# Designing a minibinder for a TfoX/Sxy family protein

How can a small protein cover a surface where greasy side chains lie beside charged groups and exposed backbone? Burying the greasy parts is generally favourable, but polar groups that lose their water need new partners. This site on a TfoX/Sxy family protein poses that problem for a 70-residue minibinder.

Target sequence: MFDTPGRRRRRRGEGQQDPLARMRNLGPISAARLRAVGIDSPDELRRVGAVEAYLKLRESHPFEISVVFLYALHGAVTETDWRQLSESTRARLRREVMGRT

Starting binder: SKKEKLAKLYDKTKKKVLALGKNATKETILKVLEEAFEELVEINGGNIDISSKQAAVVFKAVEEGLEELQ

Predicted starting complex, target first:
Amino acid sequence: MFDTPGRRRRRRGEGQQDPLARMRNLGPISAARLRAVGIDSPDELRRVGAVEAYLKLRESHPFEISVVFLYALHGAVTETDWRQLSESTRARLRREVMGRT
Amino acid sequence: SKKEKLAKLYDKTKKKVLALGKNATKETILKVLEEAFEELVEINGGNIDISSKQAAVVFKAVEEGLEELQ
């Protein structure tokens, strides 16, 4: 076997075991947090939605969660980089959170 | 290093809270917190996976800044 540059071509596999961790904007830490609040798959996250998922995370992990997570979760569900979300979208998401609290 | 960037973020965040003074409200404090978390993302190279230790540094900076404003 030759440790050719092909090792670098396999780096895409490092997070593949957890489909939540492979969603846009997410990774192993955020996936573990979602599972801890009962959101165990991408389909479940899409069903629950970003606002409810964010509220569950914030309730369970209040010293680890910020509004950036709300944007990231919305981007995960919509396959959008959270940094590219418009201010109108971000403001709408914040209003939805405030309407439930 | 990440350790040094995190220490600078702690100091920067605490100073932002202290600078609020009489304008320390729920909304202005949350904005300082939001800015700090966005900087954590940048420290992690744009990765939203913020560790519990990193989050604790930011919250501690805010808490200590608020205590000093009392």

All structures here are predicted, and every verdict on binding is computed from them rather than measured.

At the start, the binder meets the target with helix 2, helix 3 and the loop between them. Each variant makes one mutation in the incumbent, the best design so far, and is compared with it.

## The loop and helix 3

Problem: Does Ile50Asp, in the loop, make the binder stick better to the target?

Solution: No, predicted binding is far worse. The binder's Ile50 rests against target Phe69 while its backbone hydrogen-bonds to target Arg33. Aspartate might seem a natural partner for that arginine, yet it holds no lasting contact with the target. Binder Glu34 also leaves target Val67, and binder Ser52 loses its hydrogen bond to target Glu64.

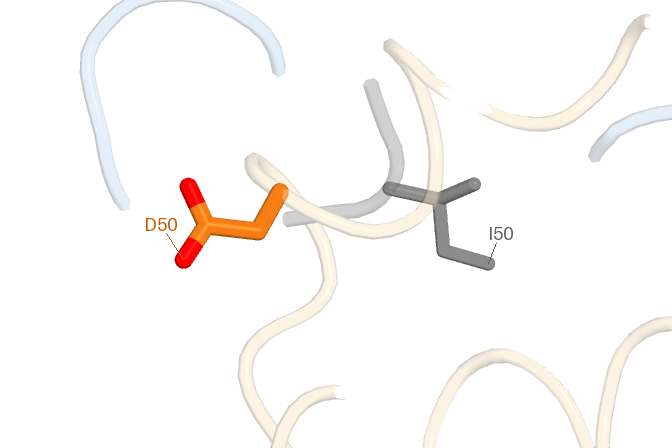
Ile50Asp, with the old binder laid onto the new pose, the old side chain gray and the new orange; target residues, blue in close-ups, are too distant to appear here. Throughout, dashed lines are the polar contacts of just the one model drawn; only those that persist from model to model count as bonds in the text.

Problem: How does Ala55Tyr, in helix 3, affect recognition of the target?

Solution: Modelled recognition suffers badly. The binder's small Ala55 fits against target Glu64, whereas tyrosine only grazes the target's Arg33, Glu64 and Phe69. Binder Ile50 also comes away from Phe69. The ring may be too bulky to settle where a methyl group sits comfortably.

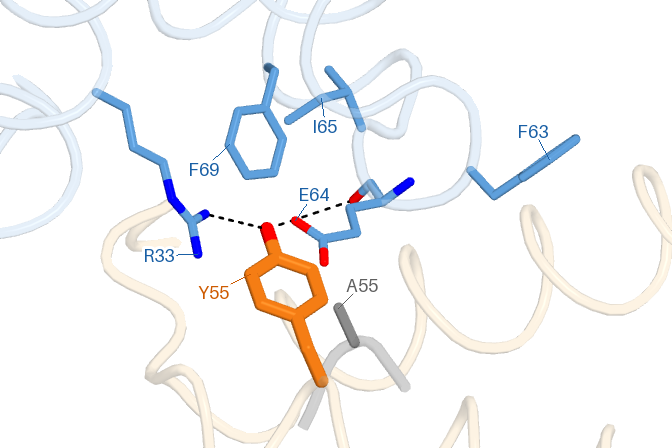
Ala55Tyr beside target Arg33, Phe63, Glu64, Ile65 and Phe69.

Problem: Would ordering the loop variant Asp49Leu give you a better binder?

Solution: No, expect a much worse one. The binder's Asp49 lies against target Gly27, Pro28 and Ile29, hydrogen-bonding to the backbone of Gly27, Ile29 and Ser30 and to the Ser30 side chain. A target helix begins here, and its exposed amides suit a carboxylate. Leucine's side chain cannot accept hydrogen bonds, which may be why the variant cannot be placed reliably on the target.

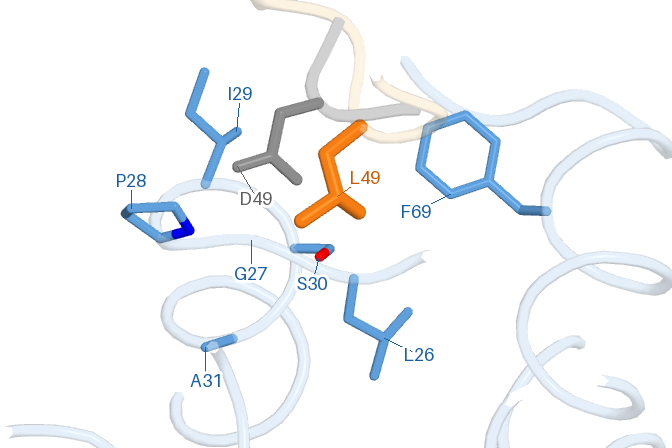
Asp49Leu laid onto the earlier design's pose, with target Leu26 through Ala31 and Phe69.

Problem: Which binds more tightly, the loop variant Ile48Phe or the incumbent?

Solution: The variant is predicted to, and it becomes the incumbent. The binder's Ile48 touches target Leu26 and Ala72. Phenylalanine keeps Ala72 and reaches target Ser66, Val68 and Phe69, while its backbone hydrogen-bonds to target Ser30 and the backbone of target Asn25. Binder Asn47 gains contact with Leu26, although binder Ile50 loses Phe69. The larger ring probably fills this mostly hydrophobic patch better and helps seat the loop.

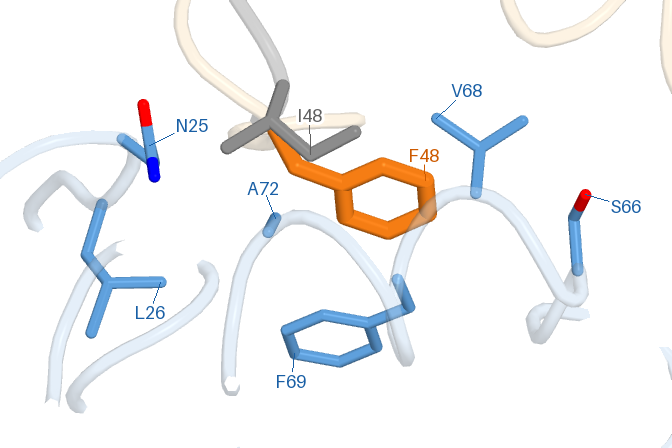
Ile48Phe among target Asn25, Leu26, Ser66, Val68, Phe69 and Ala72.

Problem: Is complex formation favoured or disfavoured by Phe48Leu at the same position?

Solution: It is strongly disfavoured in the prediction, so Phe48 stays. Leucine still touches target Val68, Phe69 and Ala72, but the backbone hydrogen bonds to target Asn25 and Ser30 disappear. The binder's neighbouring Gly46 and Asn47 lose contacts too. Since both isoleucine and leucine trail phenylalanine, the ring's size and shape seem to matter beyond its greasiness.

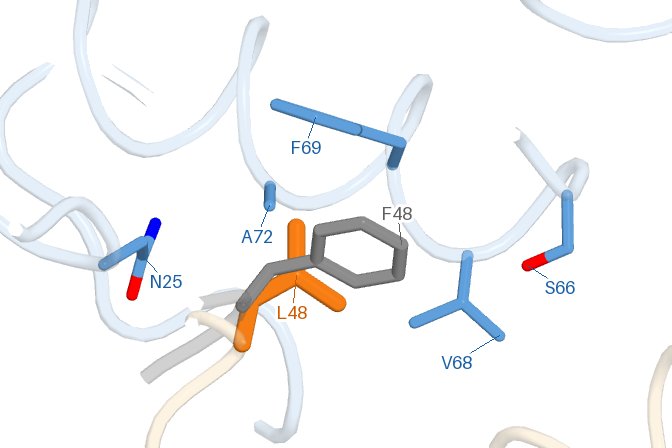
Phe48Leu with target Asn25, Ser66, Val68, Phe69 and Ala72.

## Where helix 2 meets the loop

Problem: Does Glu42Trp, in helix 2, weaken binding?

Solution: Yes, computed binding falls sharply. The binder's Glu42 forms a salt bridge with target Arg83, which tryptophan merely brushes. The backbone hydrogen bond from binder Gly46 to target Trp82 also goes. An aromatic ring can stack on arginine, but here it appears a poor substitute for an opposite charge.

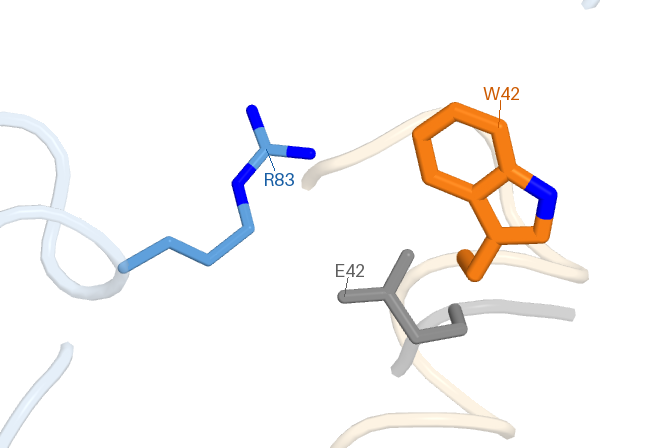
Glu42Trp next to target Arg83.

Problem: Does Gly46Ser, in the loop, help the binder stick to the target?

Solution: No, it makes predicted binding much worse. The binder's Gly46 hydrogen-bonds through its backbone to target Trp82, while serine loses that bond and only skims target Arg83. New contacts, from binder Glu34 to target Tyr71 and binder Ser52 to target Arg33, do not compensate. Glycine allows backbone angles that other residues resist, and this turn may need them.

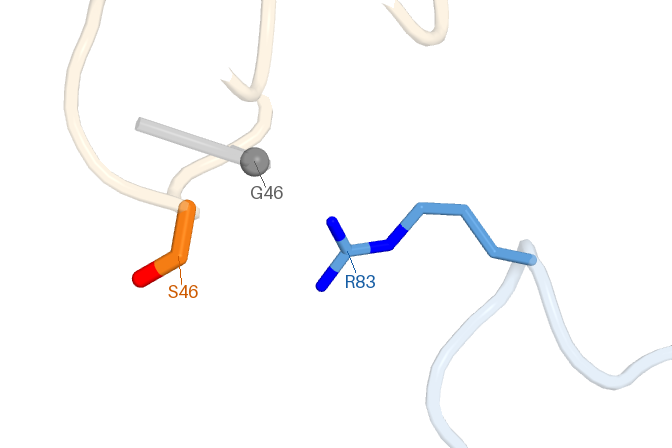
Gly46Ser near target Arg83.

Problem: What does Val41Ser, in helix 2, do to recognition?

Solution: Recognition suffers greatly in the model. Both valine and serine lie against target Trp82, and binder Glu34 even gains a salt bridge with target Arg94, so the contacts alone do not explain the drop. Plausibly, a small polar side chain covers the indole ring less well than valine's methyl groups do.

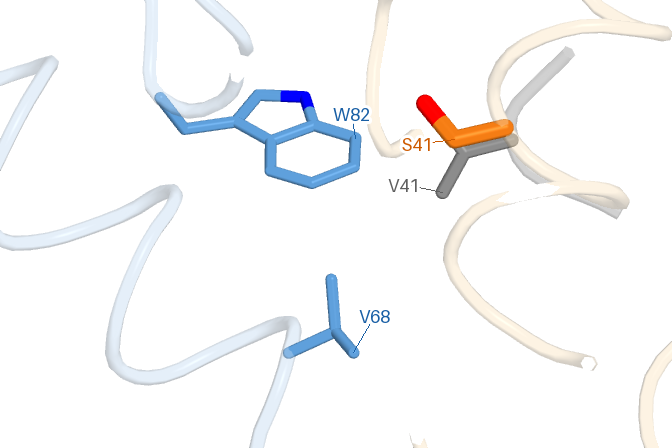
Val41Ser with target Val68 and Trp82.

## The middle of the loop

Problem: Would ordering Asn47Gln give you a better binder than the incumbent?

Solution: No, the prediction is a worse binder. The binder's Asn47 nestles against target Asn25 and Leu26. Glutamine keeps both and adds a hydrogen bond to the Leu26 backbone, so the contacts offer no clear cause. Perhaps holding the longer, more flexible side chain in place costs more than the bond returns.

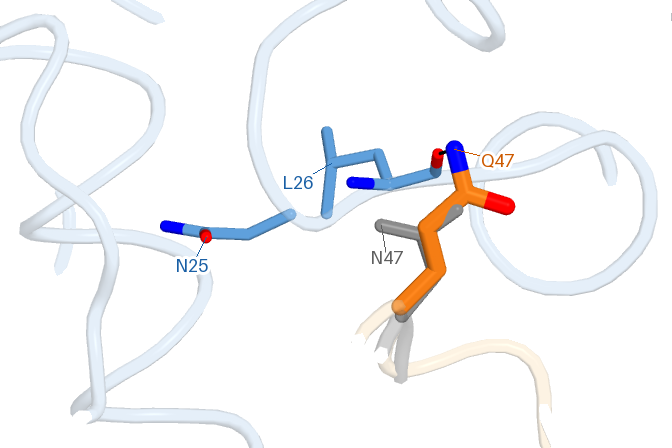
Asn47Gln beside target Asn25 and Leu26.

Problem: Compare Asn47Gly with the incumbent: which binds more tightly?

Solution: The incumbent does, by a wide predicted margin. Glycine gives up asparagine's contact with target Leu26 and scarcely reaches target Asn25, although binder Ser52 gains packing against target Glu64. Removing the side chain probably sacrifices useful surface and may loosen the loop.

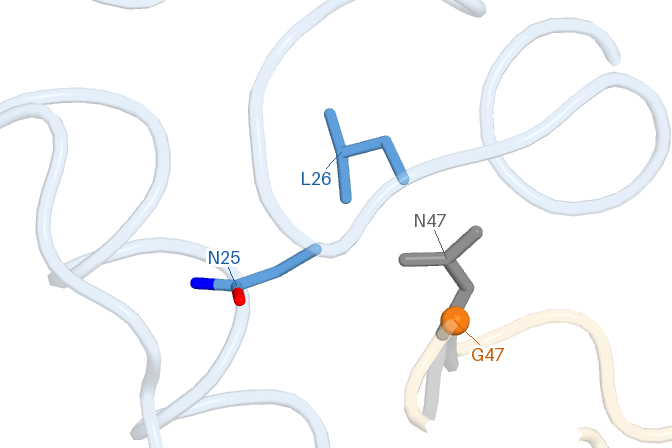
Asn47Gly with target Asn25 and Leu26.

Problem: Does Asp49Arg favour or disfavour complex formation?

Solution: It heavily disfavours the modelled complex. No trustworthy binding arrangement emerges, so arginine's contacts cannot be described. Aspartate accepts hydrogen bonds around target Gly27, Ile29 and Ser30, and a long, positively charged donor is probably ill suited to the positive end of that helix.

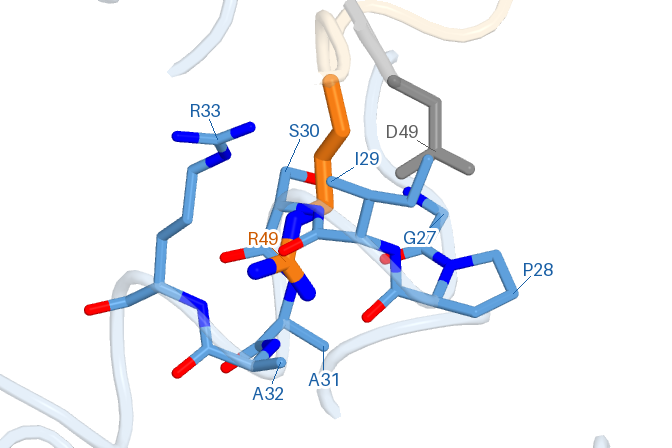
Asp49Arg laid onto the earlier design's pose, with target Gly27 through Arg33.

Problem: With Phe48 now in the binder, does Asp49Leu weaken binding?

Solution: Yes, predicted binding is again far weaker, and the binder's position is again uncertain. The aromatic neighbour apparently cannot make up for losing aspartate's hydrogen bonds to the start of the target helix.

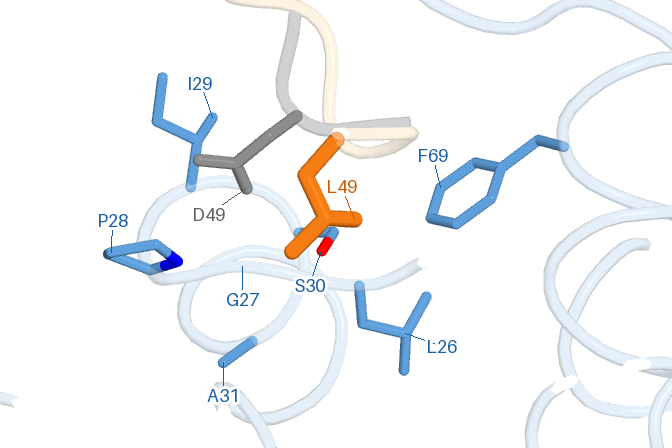
Asp49Leu laid onto the earlier design's pose, near target Leu26 through Ala31 and Phe69.

Problem: Does Asn47Trp make the binder stick better?

Solution: No, it is expected to bind far worse. Asparagine fits against target Asn25 and Leu26, but the tryptophan variant has no dependable placement to inspect. With glutamine, glycine and tryptophan all falling short, the position seems to prefer asparagine's particular size and geometry.

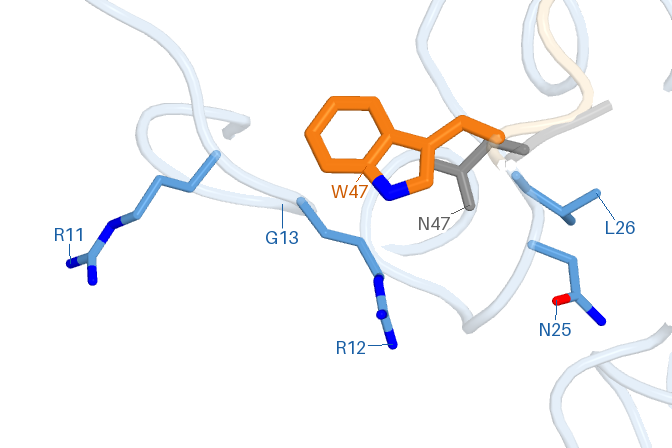
Asn47Trp with target Arg11, Arg12, Gly13, Asn25 and Leu26.

Problem: How does Asp49Phe change recognition of the target?

Solution: Predicted recognition suffers severely. Phenylalanine trades aspartate's hydrogen bonds for packing against target Ile29, Arg33, Ile65 and Phe69, and the binder shifts. Its Val41 and Gly46 leave target Trp82, and its Asn47 leaves target Asn25. Binder Lys31 gains a salt bridge with target Glu87, but binder Glu34, now touching target Tyr71, comes close to that same negative charge. As with leucine and arginine, the missing carboxylate is the likely cause.

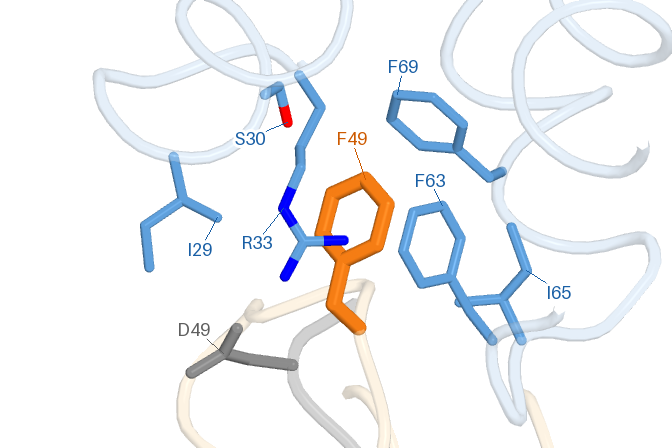
Asp49Phe, with the old binder laid onto the new pose, among target Ile29, Ser30, Arg33, Phe63, Ile65 and Phe69.

## The flanking helices and the end of the loop

Problem: Would ordering Leu30Glu, in helix 2, give you a better binder?

Solution: Yes, it is predicted to be better, and it becomes the incumbent, retaining Phe48. Neither leucine nor glutamate at binder position 30 stays in touch with the target, so direct contacts do not explain the gain. The binder's Phe37 and Phe48 both pick up target Ile65, which suggests an indirect adjustment in fit.

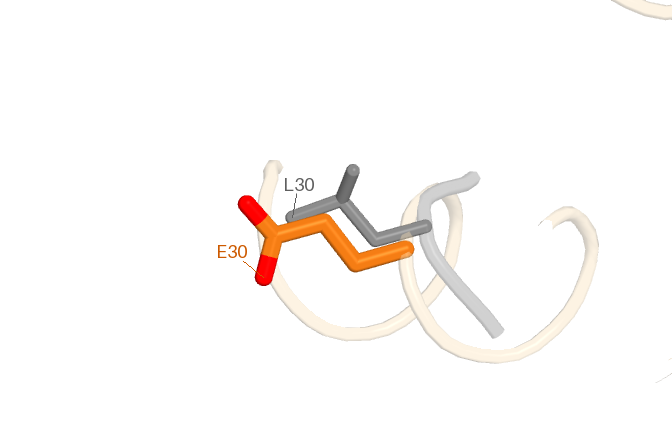
Leu30Glu, with no target residue near enough to be drawn.

Problem: Which binds more tightly, the helix 3 variant Val62Ile or the incumbent?

Solution: The variant does in the prediction, so Ile62 is carried forward with Glu30 and Phe48. Neither the old nor the new side chain makes a persistent target contact, but binder Leu33 now meets target Ser66. The extra carbon may alter how the binder's helices sit together, though the contacts do not establish this.

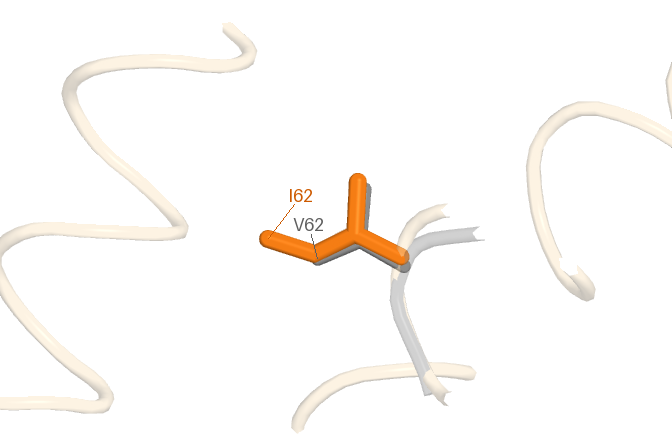
Val62Ile, with no target residue close enough to show.

Problem: Is complex formation favoured or disfavoured by Ile50Ser, in the loop?

Solution: It is computed to be strongly disfavoured, and the incumbent stands. Serine loses isoleucine's backbone hydrogen bond to target Arg33 and only brushes target Ile29. Binder Leu33 leaves target Ser66, and binder Phe37 leaves target Glu64 and Ile65. Binder Glu34 gains target Tyr71 and a salt bridge with target Arg90, but nears the like-charged target Glu87. Since aspartate also fares badly here, isoleucine's hydrophobic bulk may hold the loop in shape.

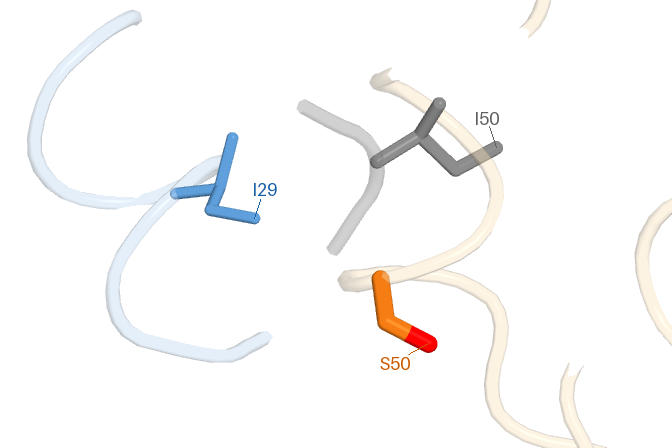
Ile50Ser near target Ile29.

## The whole interface

The best design combines Ile48Phe, Leu30Glu and Val62Ile. It is predicted to bind far better than the starting binder, and its interface is modelled with confidence.

Final binder: SKKEKLAKLYDKTKKKVLALGKNATKETIEKVLEEAFEELVEINGGNFDISSKQAAVVFKAIEEGLEELQ

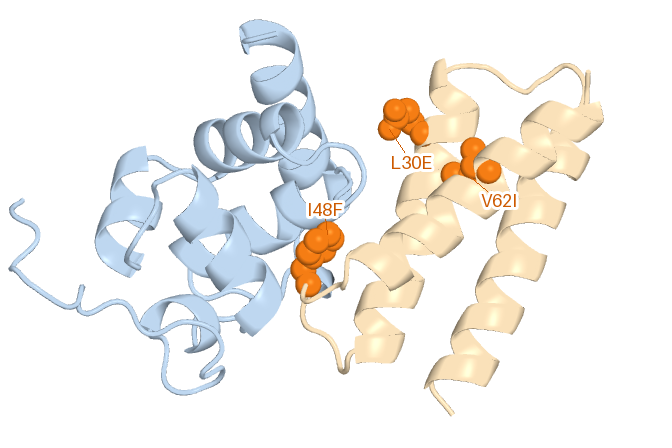
The final complex, with the target pale blue, the binder pale orange and the side chains changed by Leu30Glu, Ile48Phe and Val62Ile as orange spheres.

The predictions favour a binder loop that sets an aromatic ring beside a small carboxylate: Phe48 against the target's Ile65, Val68, Phe69 and Ala72, and Asp49 at the helix start around target Gly27 to Ser30. Around this pair, they prefer glycine at binder position 46, asparagine at 47 and isoleucine at 50.

On the helices, they favour hydrophobic Val41 against target Trp82, acidic Glu42 opposite target Arg83, and small Ala55 beside target Glu64. The binder's Phe37 and Phe59 add packing, and its Glu38 pairs with target Arg90, though no variant tests these positions. Binder Glu30 and Ile62 seem to help indirectly.

The predictions argue against replacing the binder's Asp49 with a hydrophobic or positive residue, putting small polar side chains at 41 or 50, or placing large rings at 42, 47 or 55. An added hydrogen bond or salt bridge is not enough on its own, so judge each mutation by what it does to the whole interface.